The binder covered a largely nonpolar patch on a phosphoribosyltransferase from Pseudomonadota. The patch was built from helical surfaces and neighboring loops, with proline, aromatic and aliphatic side chains making up much of it.

Target sequence: MHADIQGTCGACQRNPPAFASAVALYRYAPPVDHFIRALKFHHDLAMATLLGQSLATAVSNAPAHPDVIVPVPMHPARLRHRGFNQAVEIARPVARELGLAMDLDGVVRVRDTAAQARLTKPERRRNLRRAFEARRDYDGLSVALIDDVMTTGETAHHLARTLLKAGAREVTVWVIARTSSGR

Starting binder, a 71-residue minibinder: HSEPAVVSIKDGKVSIDFTKDPEKFIKEPGYDFLWIFDKDGNLLYAKPKTPVDEATLQLTTNIAKYYYKNR

Predicted complex (target, then binder):
């Protein structure tokens, strides 16, 4: 397993991300993408447990010790359609093994950015900036975001901004896989 | 006794199987990926033979061990 510290990605170097660091276990490429798709589209709880346990092991040795886990929220319409949020299922074993609370409703996704095909690039960026709303105070808390895959980091960036504006002291990102930074 | 574990990907579908006859999997065409492990998690066969990276192979090994333990 690989833990990877990422302060910025190549695409993010002109606009540093709001999160302090990121851990990704794997590259999002064959065969790992197939394993993640099995979880995402077939609700493979065995896969969620395995991936979450692997993530817990990797982050238990990291210097960051968050106060709370926030699984990246799914838009309610998409949650209704898919029936579950894979980030929550990955987060369950992490929370259990690290003894951390999960915050499932303190931030919500208020825009379904996947339904944005008709928008221009500036409009898409504007909508992503406003995709999340905090429903509680995070004053002084160190937050770990959990998701299955990070691509550009834009989702994590805007969610981290939302949490920091709500008072969070620090936001770190834990994902199973990210896209390759190489060409 | 403990049969080899087969982790395979065919047509985008991940499958985990246990078999006393790993040759039937090896001979079958159409797998994008095929891994066969013994009961202790040692790799017995891989297709493609060009290795995936070490972290990815370890993940695949852990998948086989998890399903073996929980079969």
């Amino acid at each position: 397993m690989h833990a990877d510290i990422q302060g910025t990605c190549g695409a993010c170097q002109r606009n540093p991300p709001a999160f302090a660091s990121a851990v990704a276990l794997y590259r999002y490429a064959p065969p790992v993408d197939h394993f993640i798709r099995a979880l995402k589209f077939h609700h493979d709880l065995a896969m969620a447990t395995l991936l979450g346990q692997s993530l817990a092991t990797a982050v238990s040795n990291a210097p960051a010790h968050p106060d709370v886990i926030v699984p990246v929220p799914m838009h309610p319409a998409r949650l209704r359609h898919r029936g579950f949020n894979q980030a929550v299922e990955i987060a369950r074993p992490v929370a259990r093994e690290l003894g951390l609370a999960m915050d499932l409703d303190g931030v919500v996704r208020v825009r379904d950015t996947a339904a944005q095909a008709r928008l221009t690039k500036p409009e898409r960026r504007r909508n992503l900036r406003r995709a999340f709303e905090a429903r509680r105070d995070y004053d002084g808390l160190s937050v770990a975001l959990i998701d299955d895959v990070m691509t550009t980091g834009e989702t994590a960036h805007h969610l981290a901004r939302t949490l920091l504006k709500a008072g969070a002291r620090e936001v770190t990102v834990w994902v199973i896989a990210r896209t390759s930074s190489g060409r | 006794h403990s049969e080899p574990a087969v982790v395979s990907i065919k047509d985008g579908k991940v499958s985990i199987d246990f078999t006393k006859d790993p040759e039937k999997f090896i001979k079958e065409p159409g797998y994008d990926f095929l891994w066969i492990f013994d009961k202790d998690g040692n790799l017995l066969y891989a297709k493609p033979k060009t290795p995936v990276d070490e972290a990815t192979l370890q993940l695949t090994t852990n998948i086989a061990k998890y399903y073996y333990k929980n079969r």

The binder met this surface with its strands and its second helix. From the strands, I9, V14, F33 and W35 lay over target P30, P31, H34 and F35. Helix 2, from A55 to Y67, ran across target Y26, V32 and F35 and on toward A46, M47, L50 and L51. Each mutant carried one edit and was compared with the template, meaning the best design up to that point. All structures and binding effects here were estimated by computation, and only experiments could confirm them.

## Mutant 1: F33Y

With F33Y, in binder strand 3, the modelled interface held about level. The phenylalanine had rested against target P30 and P31, and tyrosine did the same. Aromatic faces pair well with proline rings, and the added hydroxyl seemed neither to help nor to intrude. The starting design remained the template.

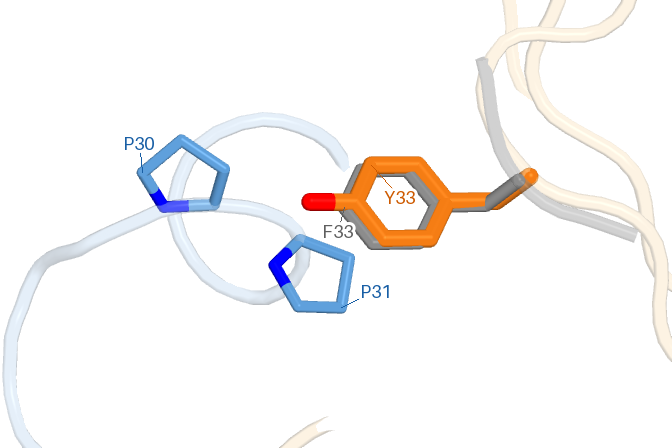
F33Y beside target P30 and P31, with the old side chain in gray, the new one in orange and target residues in blue. In every panel, a dashed line is a polar contact in that particular model; the discussion ignores those that don't recur across predictions.

## Mutant 2: P48E

The modelled interface improved with P48E, in binder strand 4. Neither proline nor glutamate made lasting contact with the target, while binder I9 lost target F35 and binder Y66 lost target T49. These contacts did not explain the gain. Proline lacks a backbone NH and often fits strands poorly, so the benefit may have come through the binder's own fold. This mutant became the template.

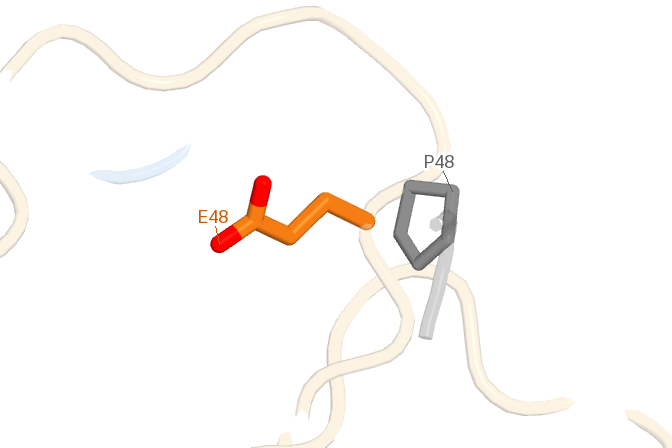
P48E, with no target residue near enough to be drawn.

## Mutant 3: A55P

A55P, early in binder helix 2, made little difference to the modelled interface. Proline leaned on target Y26 just as alanine had. It is often tolerated in the first turn of a helix, which may be why it cost nothing evident here. The edit was not kept.

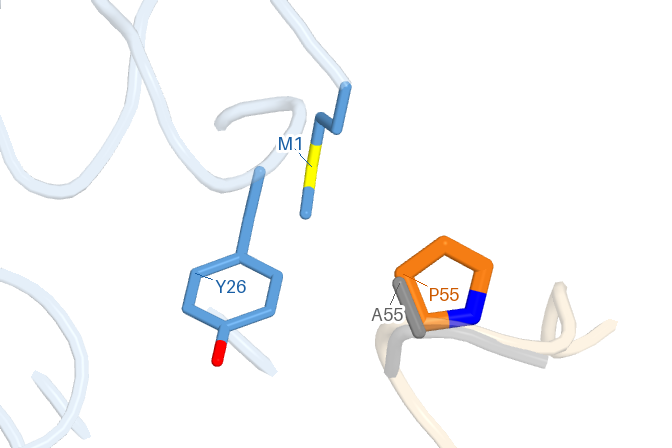
A55P with target M1 and Y26.

## Mutant 4: L59W

L59W, in binder helix 2, caused the modelled interface to deteriorate sharply. Leucine had sat among target Y26, F35 and L51. Tryptophan kept those partners and reached V32 and M47 too, while binder V52 picked up target P31. Touching more of the target was no advantage: the broad, rigid indole probably fitted badly in a space that suited leucine. The template kept L59.

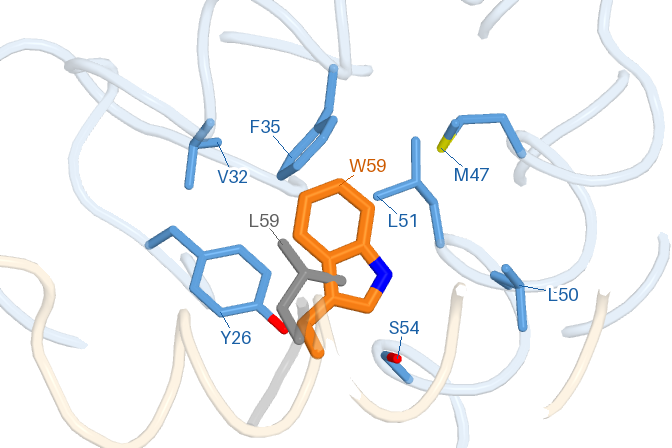
L59W among target Y26, V32, F35, M47, L50, L51 and S54.

## Mutant 5: T56M

The modelled interface deteriorated when binder helix 2 received T56M. Threonine had nestled against target P31 and V32, whereas methionine held only P31, and binder F33 lost its own contact with that proline. A short, branched side chain seemed to suit this spot better than a long, flexible one that could disturb its neighbors. The edit was discarded.

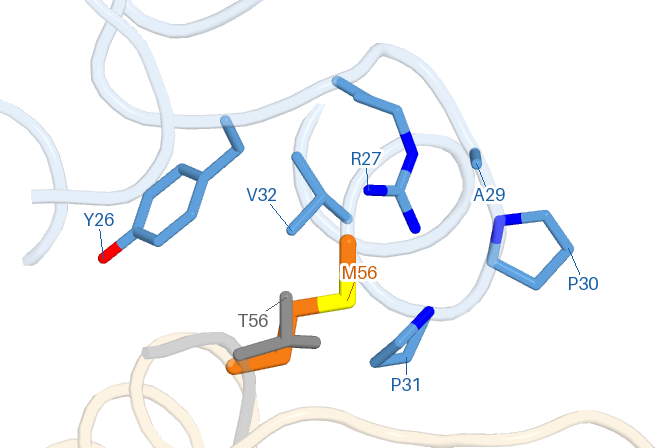
T56M with target Y26, R27, A29, P30, P31 and V32.

## Mutant 6: F33Y

F33Y, now on the template carrying P48E, again left the modelled interface about where it was. Either aromatic ring covered target P30 and P31, and a new contact between binder V52 and target P31 brought no clear benefit. The template retained phenylalanine.

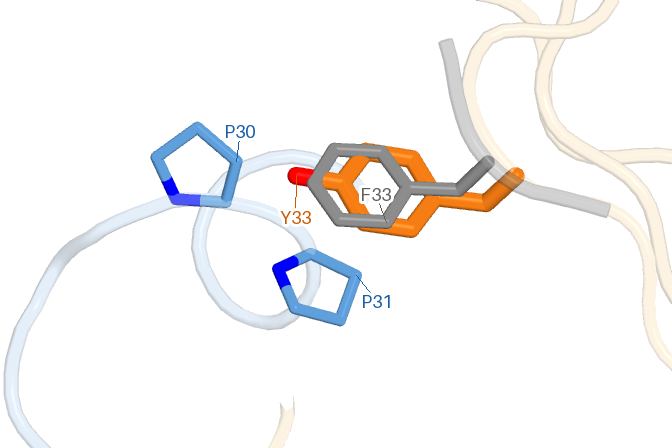
F33Y next to target P30 and P31.

## Mutant 7: L59V

Under L59V, the modelled interface deteriorated badly. Valine still touched target Y26 and F35 but fell short of L51, and binder V52 meeting target P31 did not compensate. The shorter side chain probably left a gap, and valine is also less comfortable in a helix. Taken with L59W, this suggested that position 59 needed a particular size and shape as well as nonpolar character. Leucine stayed.

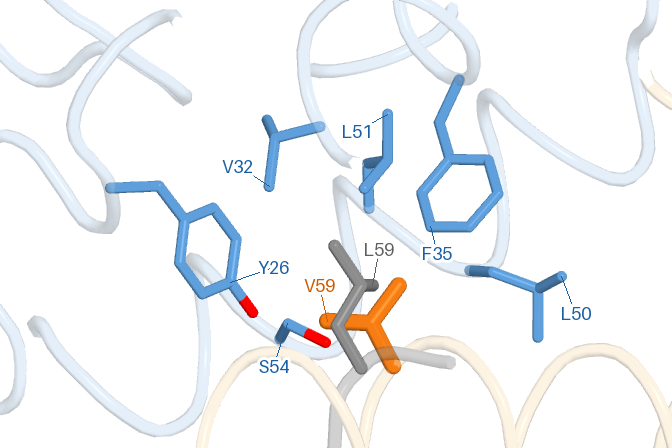
L59V among target Y26, V32, F35, L50, L51 and S54.

## Mutant 8: P4S

P4S, in binder strand 1, improved the modelled interface. Position 4 had no persistent contact with the target as either proline or serine, though binder Y67 in helix 2 now settled against target L50. The effect was presumably indirect, perhaps a less constrained strand allowing the binder to seat differently, but the contacts did not establish a cause. The template now carried both P4S and P48E.

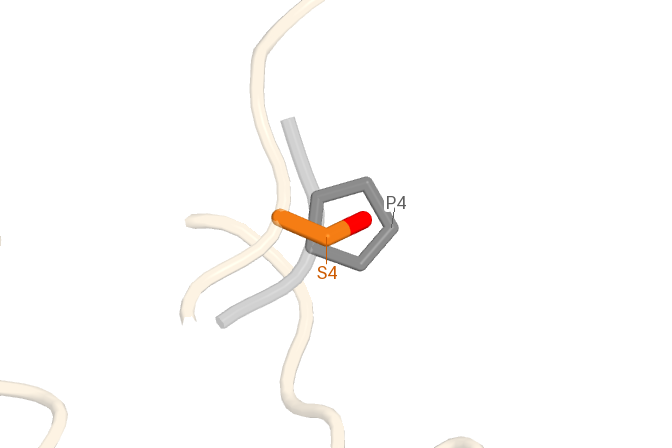
P4S, which has no target residue close enough to show.

## Mutant 9: A55H

The modelled interface was essentially unchanged by A55H. In this template, alanine only grazed target Y26. Histidine lay against M1 and Y26 and formed a hydrogen bond to the backbone of target L25, while binder T56 lost target V32. At the rim of the site, such a bond may do little more than replace one to water. The edit was not carried forward.

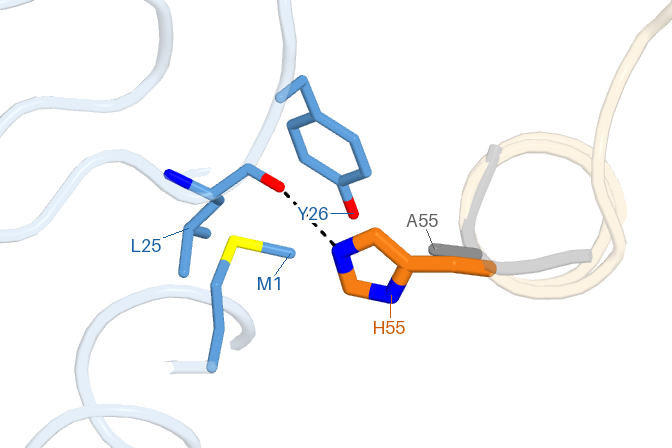
A55H with target M1, L25 and Y26.

## Mutant 10: I9Y

With I9Y, in binder strand 1, the modelled interface deteriorated. Isoleucine had covered target P31 and H34; tyrosine touched P30 instead. Binder V14 traded target F35 and A38 for P31, and binder T56 lost target V32. The backbone of binder G12 gained a hydrogen bond to target H34, and binder A55 closed on target Y26, but these did not make up the loss. The strands appeared to have shifted without isoleucine to seat them, and the template kept I9.

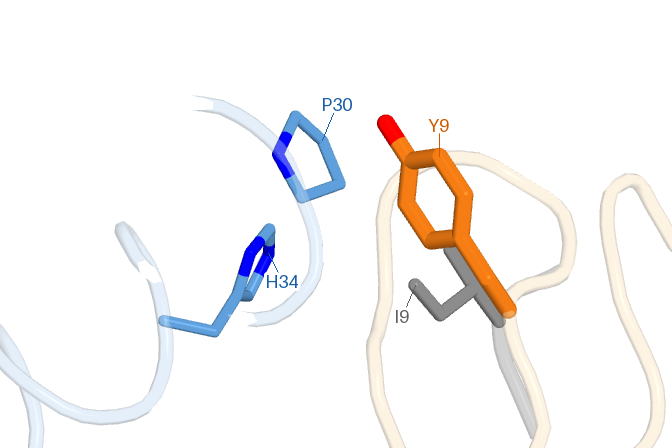
I9Y near target P30 and H34, with the old binder overlaid on the new pose.

## Mutant 11: L59K

A severe deterioration of the modelled interface followed L59K. Leucine had been surrounded by target Y26, F35 and L51, but with lysine the binder could not be placed reliably, so no new contacts could be assigned. Burying a charge among those side chains would probably be costly, adding polarity to the problems of fit suggested by tryptophan and valine. The template was unchanged.

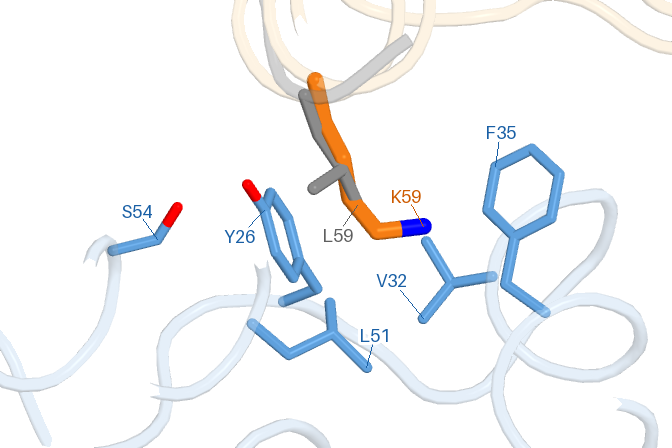
L59K with target Y26, V32, F35, L51 and S54.

## Mutant 12: T60L

T60L, in binder helix 2, made the modelled interface deteriorate markedly. Threonine had only brushed target F35, and leucine pressed against it, but binder T56 lost target V32 and binder Y67 lost target L50. Although leucine and phenylalanine are chemically compatible, there may have been too little room, so that the added bulk nudged the helix out of place. T60 was retained.

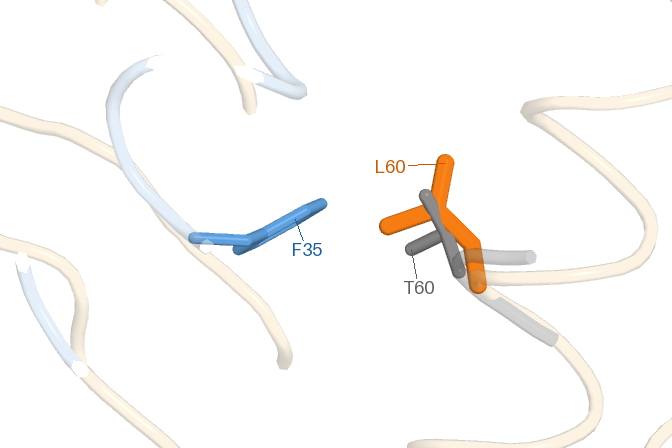
T60L beside target F35.

## Mutant 13: A55M

A55M neither clearly improved nor harmed the modelled interface. Methionine extended alanine's faint touch on target Y26 into contact with M1, L25 and Y26, while binder Y67 lost target L50. Added nonpolar surface at this edge seemed no more useful than histidine's hydrogen bond had been. The template kept alanine.

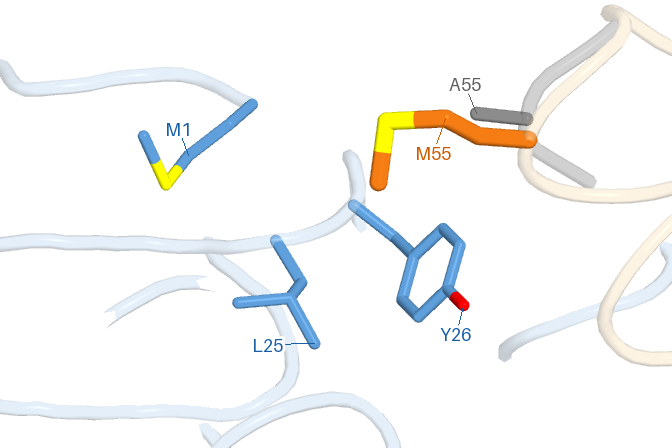
A55M alongside target M1, L25 and Y26.

## Mutant 14: F33L

The modelled interface deteriorated steeply with F33L. Leucine kept target P31 but gave up P30; binder W35 also lost target P31, and binder V14 lost target A38. New contacts from binder V7, V52 and A55, to target F35, P31 and Y26 respectively, did not rescue it. Since tyrosine had been tolerated, a flat aromatic face spanning both prolines was probably what mattered. The edit was dropped.

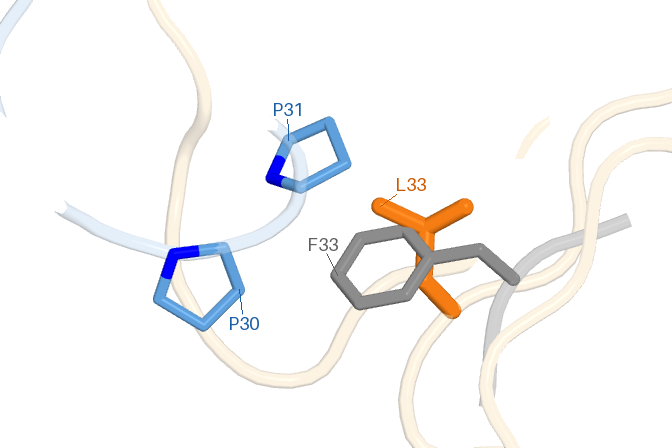
F33L at target P30 and P31.

## Mutant 15: I9E

I9E produced a large deterioration in the modelled interface. Like tyrosine, glutamate left target P31 and H34 for P30. Binder V14 again exchanged target F35 and A38 for P31, binder T56 lost target V32, and binder Y67 gained target M47. The similar shift from such different side chains pointed to the loss of isoleucine's compact nonpolar shape, with the charge perhaps adding a further penalty. I9 stayed in the template.

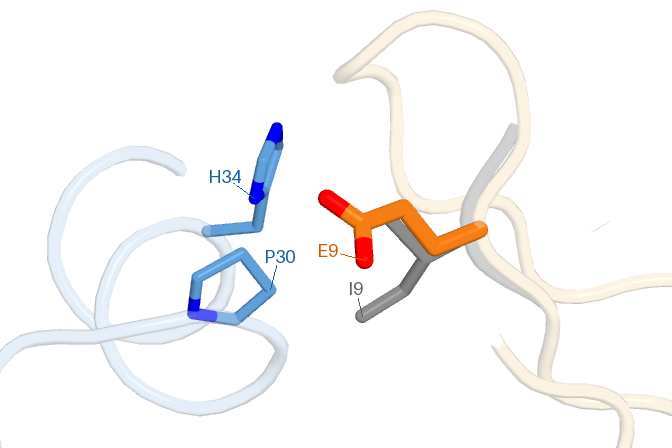
I9E near target P30 and H34, with the old binder superimposed on the new pose.

## Mutant 16: W35I

When binder strand 3 took W35I, the modelled interface deteriorated greatly. Tryptophan had bridged target P31 and F35, whereas isoleucine made no sustained contact. Binder V14, F33 and T56 also lost target A38, P30 and V32 respectively, although binder V7 gained target F35 and binder A55 gained target Y26. The indole seemed to supply both reach and support for neighboring side chains, and it was kept.

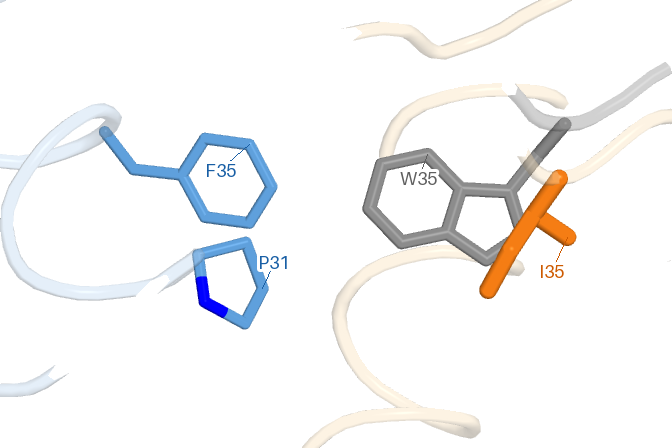
Binder edit W35I with target P31 and F35.

## Mutant 17: N62F

N62F, in binder helix 2, led the modelled interface to deteriorate. Asparagine had scarcely reached target L50. Phenylalanine made firm contact with it, while binder Y67 lost that same residue. The ring may have crowded a surface already covered by the helix, though the Y67 loss alone was no explanation, having also occurred with the neutral A55M. The template retained N62.

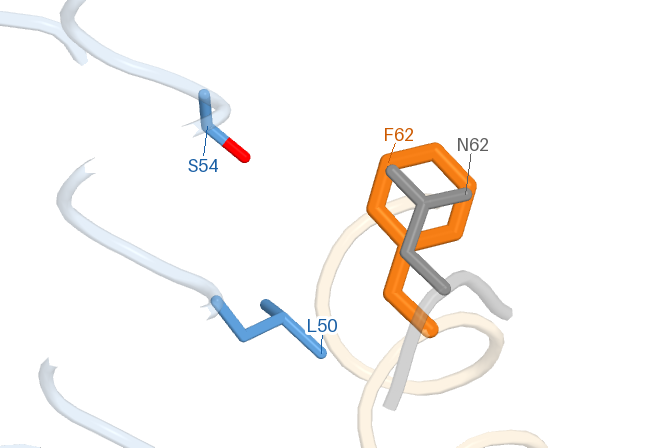
N62F with target L50 and S54.

## Mutant 18: A55N

After A55N, the modelled interface stood much as before. Asparagine lightly touched target M1 and Y26, where alanine had just skimmed Y26. Together with proline, histidine and methionine, it suggested a peripheral position with little preference for size or polarity. The edit was not adopted.

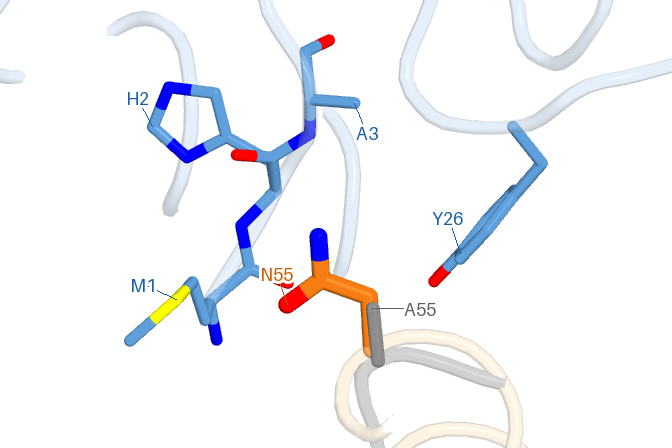
A55N near target M1, H2, A3 and Y26.

## What the predictions favored

The best design was mutant 8, carrying P4S and P48E. Its modelled interface was confidently predicted and greatly improved over the start, even though both edits replaced strand prolines that had no stable contact with the target.

Final binder: HSESAVVSIKDGKVSIDFTKDPEKFIKEPGYDFLWIFDKDGNLLYAKEKTPVDEATLQLTTNIAKYYYKNR

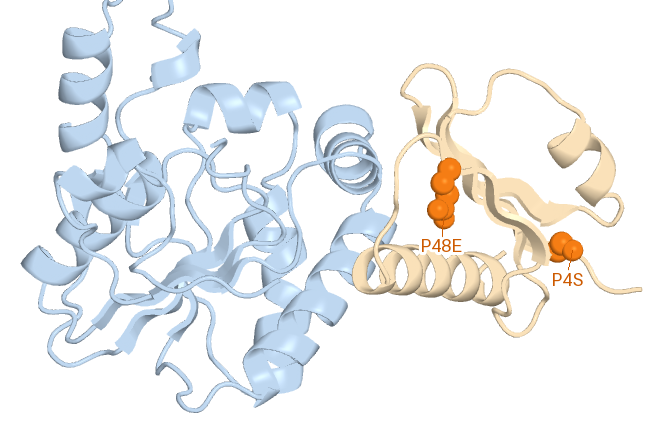
The final complex, with the target in pale blue, the binder in pale orange and the side chains that differ from the start as orange spheres.

Against this target, the predictions favored closely fitted nonpolar side chains. On the binder's strands, that meant an aromatic ring at position 33, phenylalanine or tyrosine, over target P30 and P31; tryptophan at 35 across target P31 and F35; and compact isoleucine at 9 against target P31 and H34. On helix 2, it meant leucine at 59 among target Y26, F35 and L51, with short threonine at 56 beside target P31 and V32.

The remaining contact residues were never edited, so their preferences stayed untested. Binder V14 covered target H34, F35 and A38, and binder I63 met target F35, M47 and L50. Binder Y66 and Y67 lay over target A46 and L50, with Y67 also hydrogen-bonded to target D44.

Position 55 accepted varied side chains without predicted gain, while serine at 4 and glutamate at 48 were preferred to proline. The predictions argued against charge at 9 or 59, against smaller side chains at 33, 35 or 59, and against added bulk at 9, 56, 59, 60 or 62, even where that bulk created new contacts.